A protein surface made of helices and loops poses a mixed chemical problem. Its exposed hydrocarbon lies among charged side chains and backbone groups, and a binder must cover the first without depriving the others of hydrogen-bond partners. The site considered here, on a thermonuclease family protein from Roseobacteraceae, was such a surface, and the binder was a nanobody of 116 residues.

The target sequence was: MVDGDTLWLGRIKVRLNGIDAPERGQPRFAAATRALRDVTRGQVVTRRLNGEKSYDRYIGSCFVGSVDVAAFVIASGNALDCARYSGGRYRSLETQEARRYITQAPYC

The starting nanobody was: QVQLVESGGGLVRTGGSLRLSCAASGSISSPSIAKWYRQAPGLQREWIATIASNGFAGYASSVEGRFTGSRENEETVYLYLNNLEPEDTAVYYCEVYDMRTRRLYWGQGTQVTVSS

Nothing here was measured: the structures were predicted, and every judgment about binding was inferred from them. Each variant was built on the best design so far, called the template, and compared with it. Residues are numbered sequentially along each chain, without antibody conventions.

The first variant changed two residues in the binder's CDR2, Thr50 to Tyr and Asn54 to Leu, and scored far below the template. Thr50 had fitted against target Phe72, Ala75 and Ser76 and hydrogen-bonded to the Ala75 backbone, while Asn54 had rested on target Val67. The variant could not be placed reliably on the target, and either replacement might have been responsible.

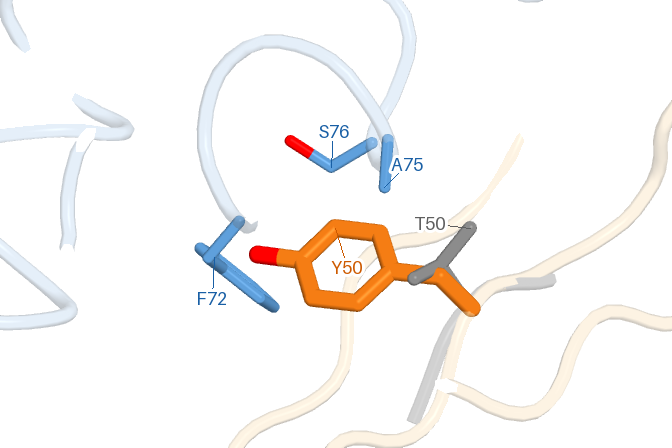
Thr50 to Tyr is overlaid on the template's pose near target Phe72, Ala75 and Ser76, with the old side chain gray, the new one orange and target residues blue. In every panel, a dashed line is a polar contact in that particular model; the text follows the consensus of the predictions, so the two can differ.

Changing Ala52 to Asp and Phe56 to Leu also put the design far below the template. Ala52 had touched target Val67 and Phe72, and Phe56 had covered target Val39, Gln43, Val64 and Phe72. No dependable complex emerged. Burying a carboxylate among nonpolar groups was a plausible cost, although the lost ring might also have mattered.

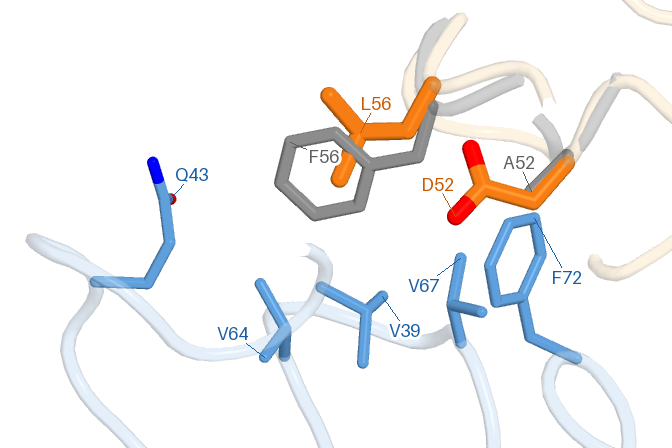
Ala52 to Asp and Phe56 to Leu are overlaid on the template's pose beside target Val39, Val64, Val67 and Phe72.

Asn54 to Phe, made alone, scored far below the template. A modest amide against target Val67 became a bulky ring, and the binder's placement became uncertain. A nonpolar neighbor evidently did not guarantee that more hydrocarbon would be welcome.

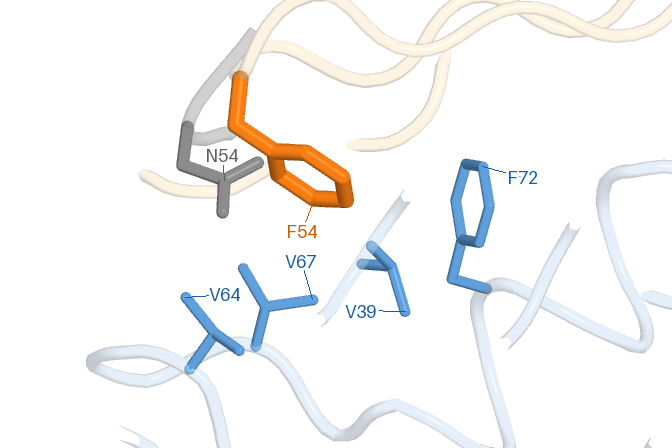
Asn54 to Phe is shown with target Val39, Val64, Val67 and Phe72.

With Thr50 to Phe, the design fell far below the template. No convincing binding geometry remained. Phenylalanine has no hydroxyl to offer the backbone of target Ala75, and its ring was probably too large for the space threonine had occupied beside target Phe72 and Ser76.

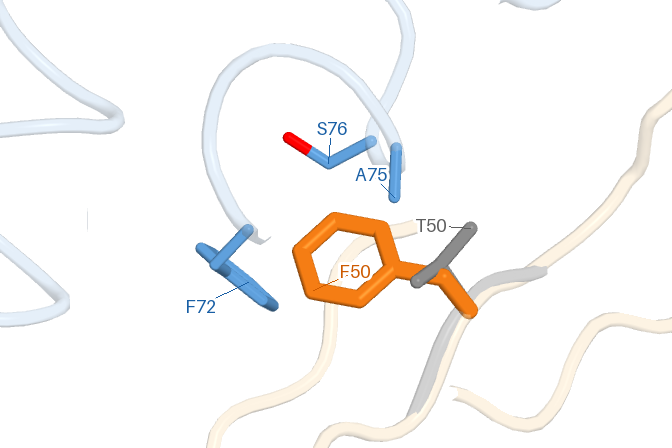
Thr50 to Phe is overlaid on the template's pose against target Phe72, Ala75 and Ser76.

In CDR1, Pro31 to Ala scored far above the template. Proline had leaned on target Ser66, which alanine only grazed, but binder Ser30 now hydrogen-bonded to that serine and binder Met99 reached target Tyr90. Proline restricts the backbone, so its removal may have let the neighboring residues settle more favorably. This variant became the template.

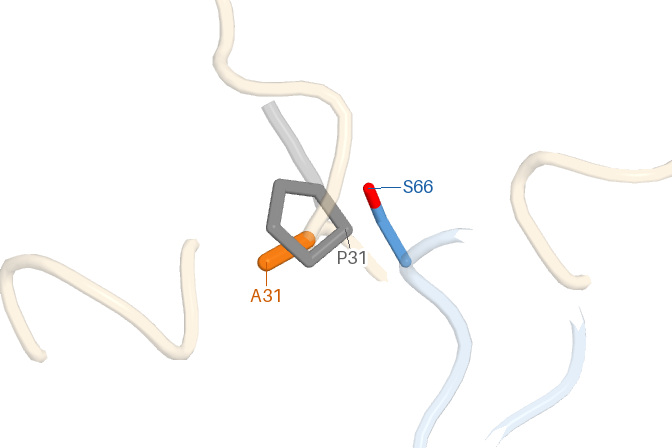
Pro31 to Ala is shown beside target Ser66.

Ile33 to Gly dropped the design far below the new template. Isoleucine had spanned target Ala71, Ala75 and Leu93, and without it the prediction found no trustworthy arrangement. Glycine presumably left this nonpolar patch uncovered, and may also have loosened the binder's backbone.

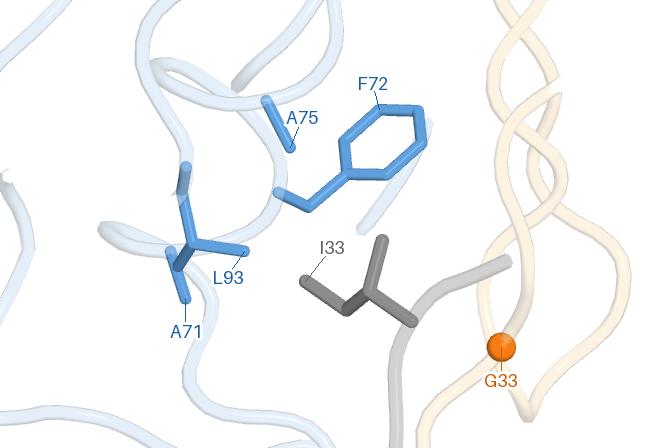
Ile33 to Gly is overlaid on the template's pose near target Ala71, Ala75 and Leu93.

In CDR3, Arg102 to Gln scored about level with the template. Arginine had only brushed target Arg89, and glutamine made no lasting contact, which suggested that this meeting of positive charges mattered little. The replacement was not kept.

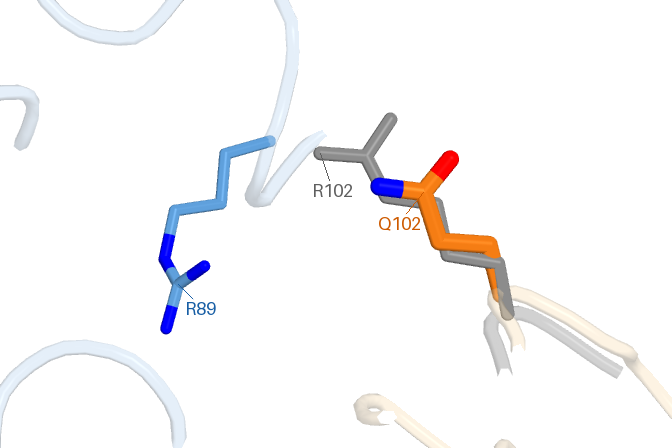
Arg102 to Gln is shown beside target Arg89.

Phe56 to Val with Ala57 to Gly left the score essentially unchanged. Valine retained the ring's contacts with target Asp38, Val39 and Phe72, giving up Gln43, and position 57 skimmed target Phe72 as before. An aromatic ring thus seemed dispensable at position 56, though the template stayed as it was.

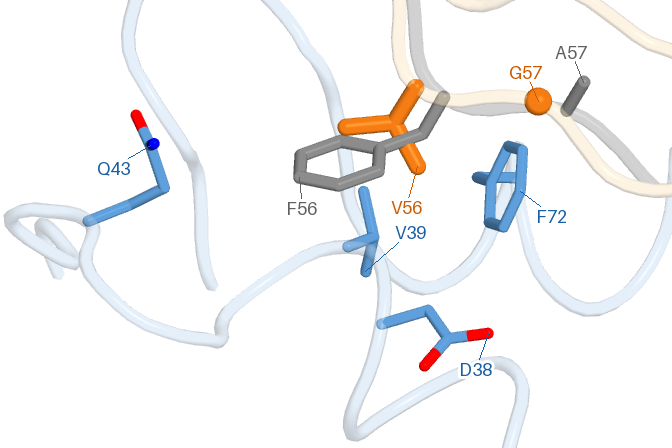
Phe56 to Val and Ala57 to Gly are shown with target Asp38, Val39, Gln43 and Phe72.

At the same positions, Phe56 to Trp and Ala57 to Tyr scored far below the template. Tryptophan kept only target Val39 and Phe72, and tyrosine found no stable partner. Binder Ser30, Lys35 and Thr50 also lost contacts with target Ser66, Ala75 and Ser76, respectively, as though the added bulk had disturbed the seating of the whole binder.

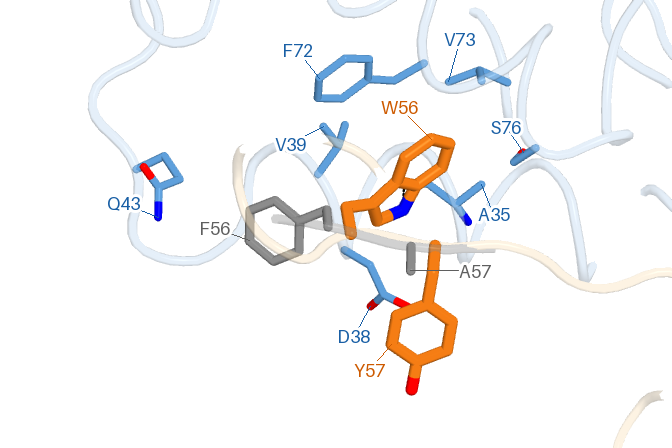
Phe56 to Trp and Ala57 to Tyr are shown with target Asp38, Val39, Gln43, Phe72 and Ser76.

A variant carrying Arg103 to Lys and Leu104 to Ser scored above the template. Neither CDR3 position engaged the target consistently before or after, so the contacts did not explain the gain. Both replacements were carried forward.

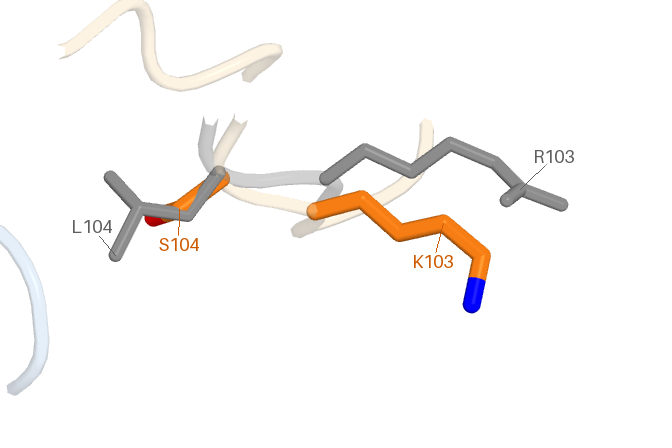
Arg103 to Lys and Leu104 to Ser are shown with no target residue close enough to draw.

Gly58 to Leu, combined with Arg102 to Lys, came out far below the template. Gly58 had lain at the edge of contact with target Phe72 and Ser76, and in this template Arg102 had pressed against the like-charged target Arg89. The variant had no well-defined position. Since lysine preserved the charge, crowding by leucine was the likelier cause, though it was not isolated.

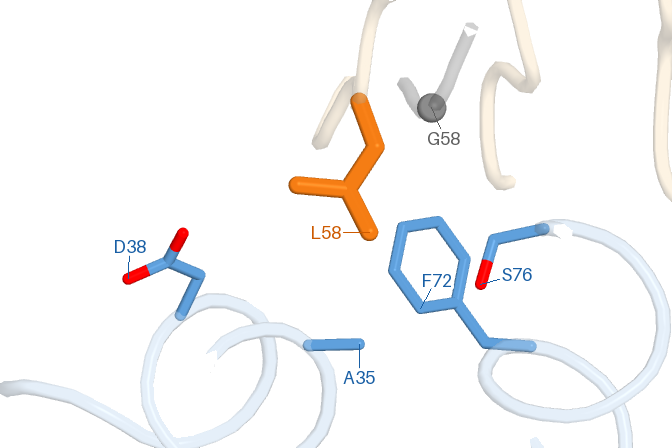
Gly58 to Leu is shown with target Ala35, Asp38, Phe72 and Ser76.

Phe56 to Thr and Arg100 to Asp together lifted the score above the template. Threonine kept target Val39 and Phe72 and exchanged Gln43 for Asp38, and its methyl and hydroxyl groups may have suited this partly polar edge. Position 100 had no regular target partner in either form, but its charge reversal could have acted at a distance. Both replacements entered the template.

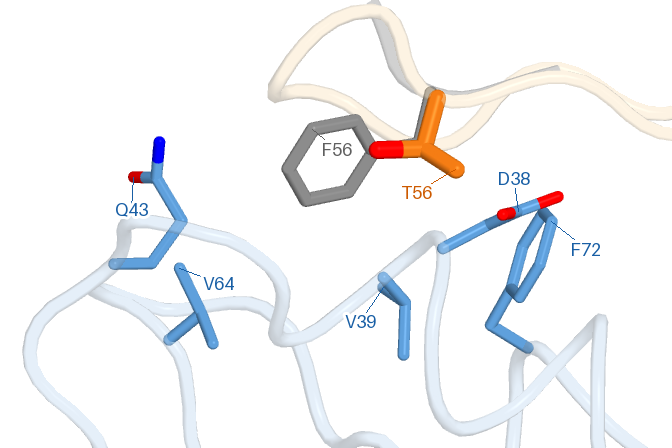
Phe56 to Thr is shown with target Asp38, Val39, Gln43, Val64 and Phe72.

The pairing of Lys35 to Asp with Thr56 to Gln scored far below the template. Lys35 had lain along target Ala75 and hydrogen-bonded to the backbone of target Leu93, while Thr56 had met target Asp38, Val39 and Phe72. No reliable complex was predicted. Aspartate is short and cannot donate a hydrogen bond to a carbonyl, which offered one explanation, but the longer glutamine might have contributed.

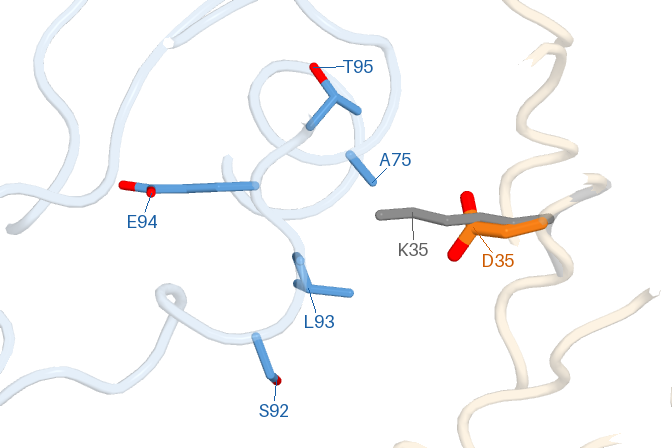
Lys35 to Asp is overlaid on the template's pose near target Ala75, Leu93 and Glu94.

Ser30 to Thr with Asn54 to Gln roughly matched the template. Threonine preserved the hydrogen bond to target Ser66, and glutamine traded contact with target Val67 for a hydrogen bond to the backbone of target Val39. Each retained its predecessor's functional group, which probably explained the tolerance. Neither was adopted.

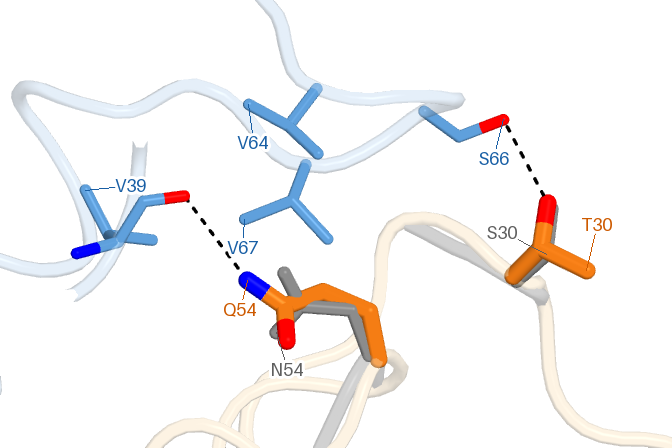
Ser30 to Thr and Asn54 to Gln are shown with target Val39, Ser66 and Val67.

Changing Met99 to Pro and Arg102 to Thr gave a score below the template. Methionine's contacts with target Ala71 and Tyr90 disappeared, as did arginine's light touch on target Arg89. Binder Ala31 gained contact with target Ser66, but binder Ile33 lost target Leu93, and binder Ala52 and Asn54 lost target Val67. Because position 102 had already tolerated glutamine, proline was the more probable cause.

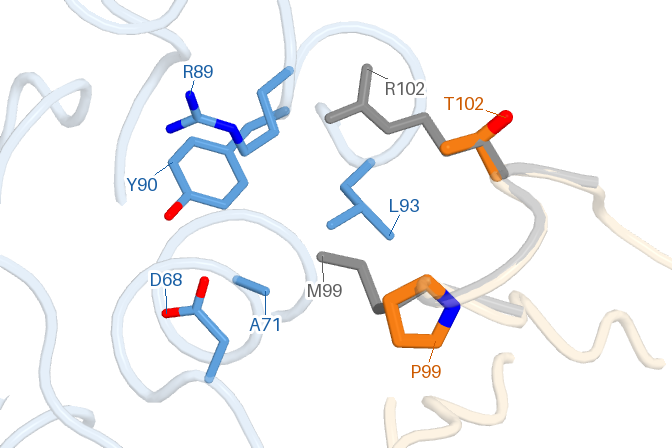
Met99 to Pro and Arg102 to Thr are shown with target Ala71, Arg89, Tyr90 and Leu93.

Ser53 to Ala with Thr56 to Ile likewise scored below the template. Position 53 remained marginal to target Val67, while isoleucine held target Val39 and Phe72 but lost Asp38. Binder Arg102 also came against target Arg89. Both replacements removed a hydroxyl, and the pair could not reveal which loss, if either, mattered.

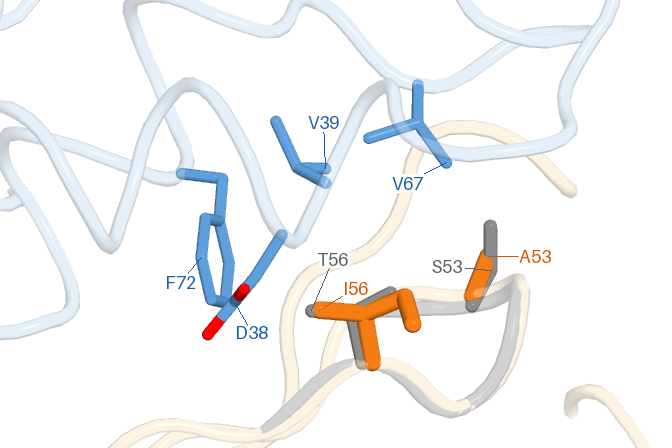
Ser53 to Ala and Thr56 to Ile are shown with target Asp38, Val39, Val67 and Phe72.

With Gly58 to Ile and Tyr97 to Val, the design landed far below the template. Glycine had sat just beside target Phe72 and Ser76, and tyrosine had covered target Ser92 and Leu93. The variant's docking was left in doubt, perhaps because isoleucine needed too much room, valine had too little reach, or both.

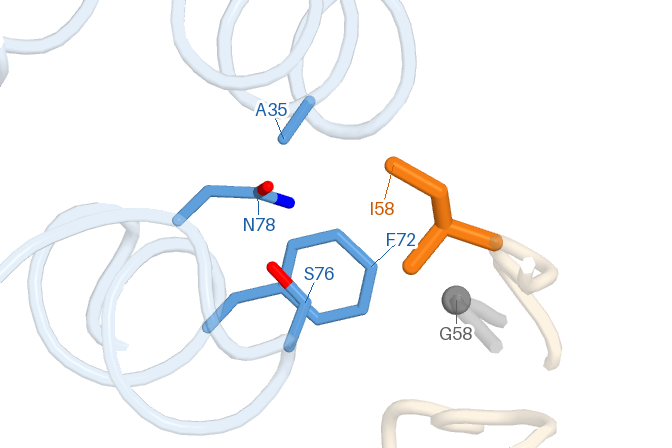
Gly58 to Ile is shown with target Ala35, Phe72, Ser76 and Asn78.

Thr50 to Gln and Thr56 to Tyr scored far below the template. The binder adopted a different pose, in which Gln50 touched only target Phe72 and lacked threonine's hydrogen bond. Tyr56 now lay on target Ala71, Phe72, Ala75 and Leu93 and hydrogen-bonded to the backbone of target Asp68. One well-connected residue apparently could not compensate for the lost arrangement.

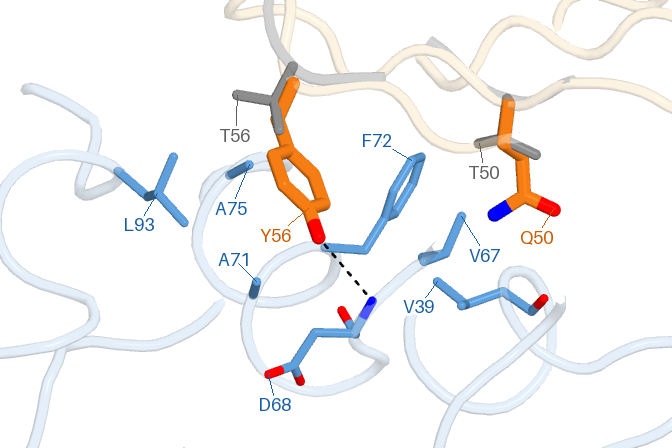
Thr50 to Gln and Thr56 to Tyr are shown near target Asp68, Phe72, Ala75 and Leu93, with the old binder overlaid on the new pose.

Ala52 to Phe, made with Tyr97 to Phe, fell far below the template. Phe52 added target Ala71 and Ala75 to alanine's contacts, but binder Ile33 lost those same residues, suggesting competition for one patch. Binder Ser30 also lost its hydrogen bond to target Ser66, and Phe97 kept target Leu93 but not Ser92.

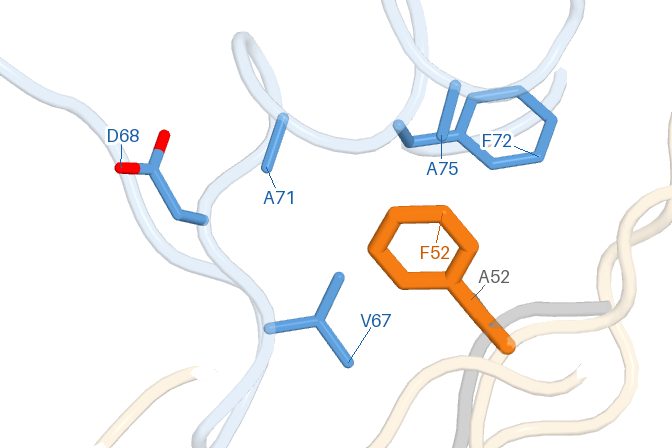
Ala52 to Phe is shown with target Val67, Ala71, Phe72 and Ala75.

The best design therefore carried Pro31 to Ala, Phe56 to Thr, Arg100 to Asp, Arg103 to Lys and Leu104 to Ser. It scored far above the starting nanobody, and its interface was predicted with confidence.

Its sequence was: QVQLVESGGGLVRTGGSLRLSCAASGSISSASIAKWYRQAPGLQREWIATIASNGTAGYASSVEGRFTGSRENEETVYLYLNNLEPEDTAVYYCEVYDMDTRKSYWGQGTQVTVSS

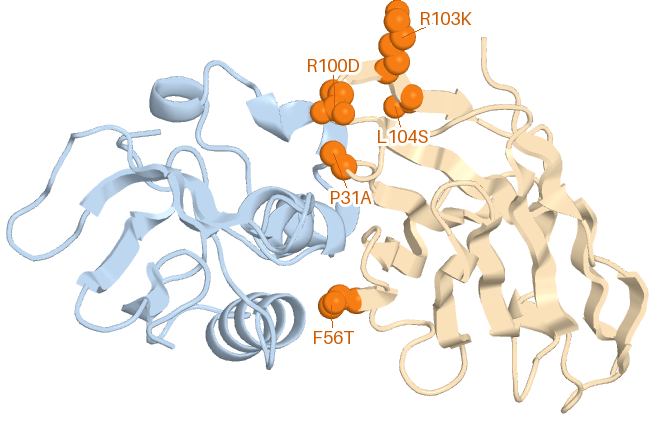
The final complex is shown with the target pale blue, the binder pale orange and side chains that differ from the start as orange spheres.

The predictions favored a binder that covered the nonpolar surface around target Ala71, Phe72, Ala75 and Leu93 with closely fitted side chains. On the binder, this meant a branched hydrocarbon at Ile33, a small residue at Ala52, a ring at Tyr97 and a flexible nonpolar chain at Met99, with framework Trp47 lying across target Ser76, Gly77, Thr95 and Glu97. The compact Thr50 and the long Lys35 hydrogen-bonded to the target backbone, and a hydroxyl at binder position 30 engaged target Ser66. Alanine was preferred to proline at binder position 31, an amide suited position 54, and threonine served at position 56.

The predictions disfavored aromatic rings at binder positions 50 and 54 and the removal of the Ile33 side chain. Less certainly, because the replacements came in pairs, they disfavored bulk at binder positions 52, 57 and 58, acids at 35 and 52, and proline at 99. On this surface, new contacts from a larger side chain counted for little when they displaced those of its neighbors.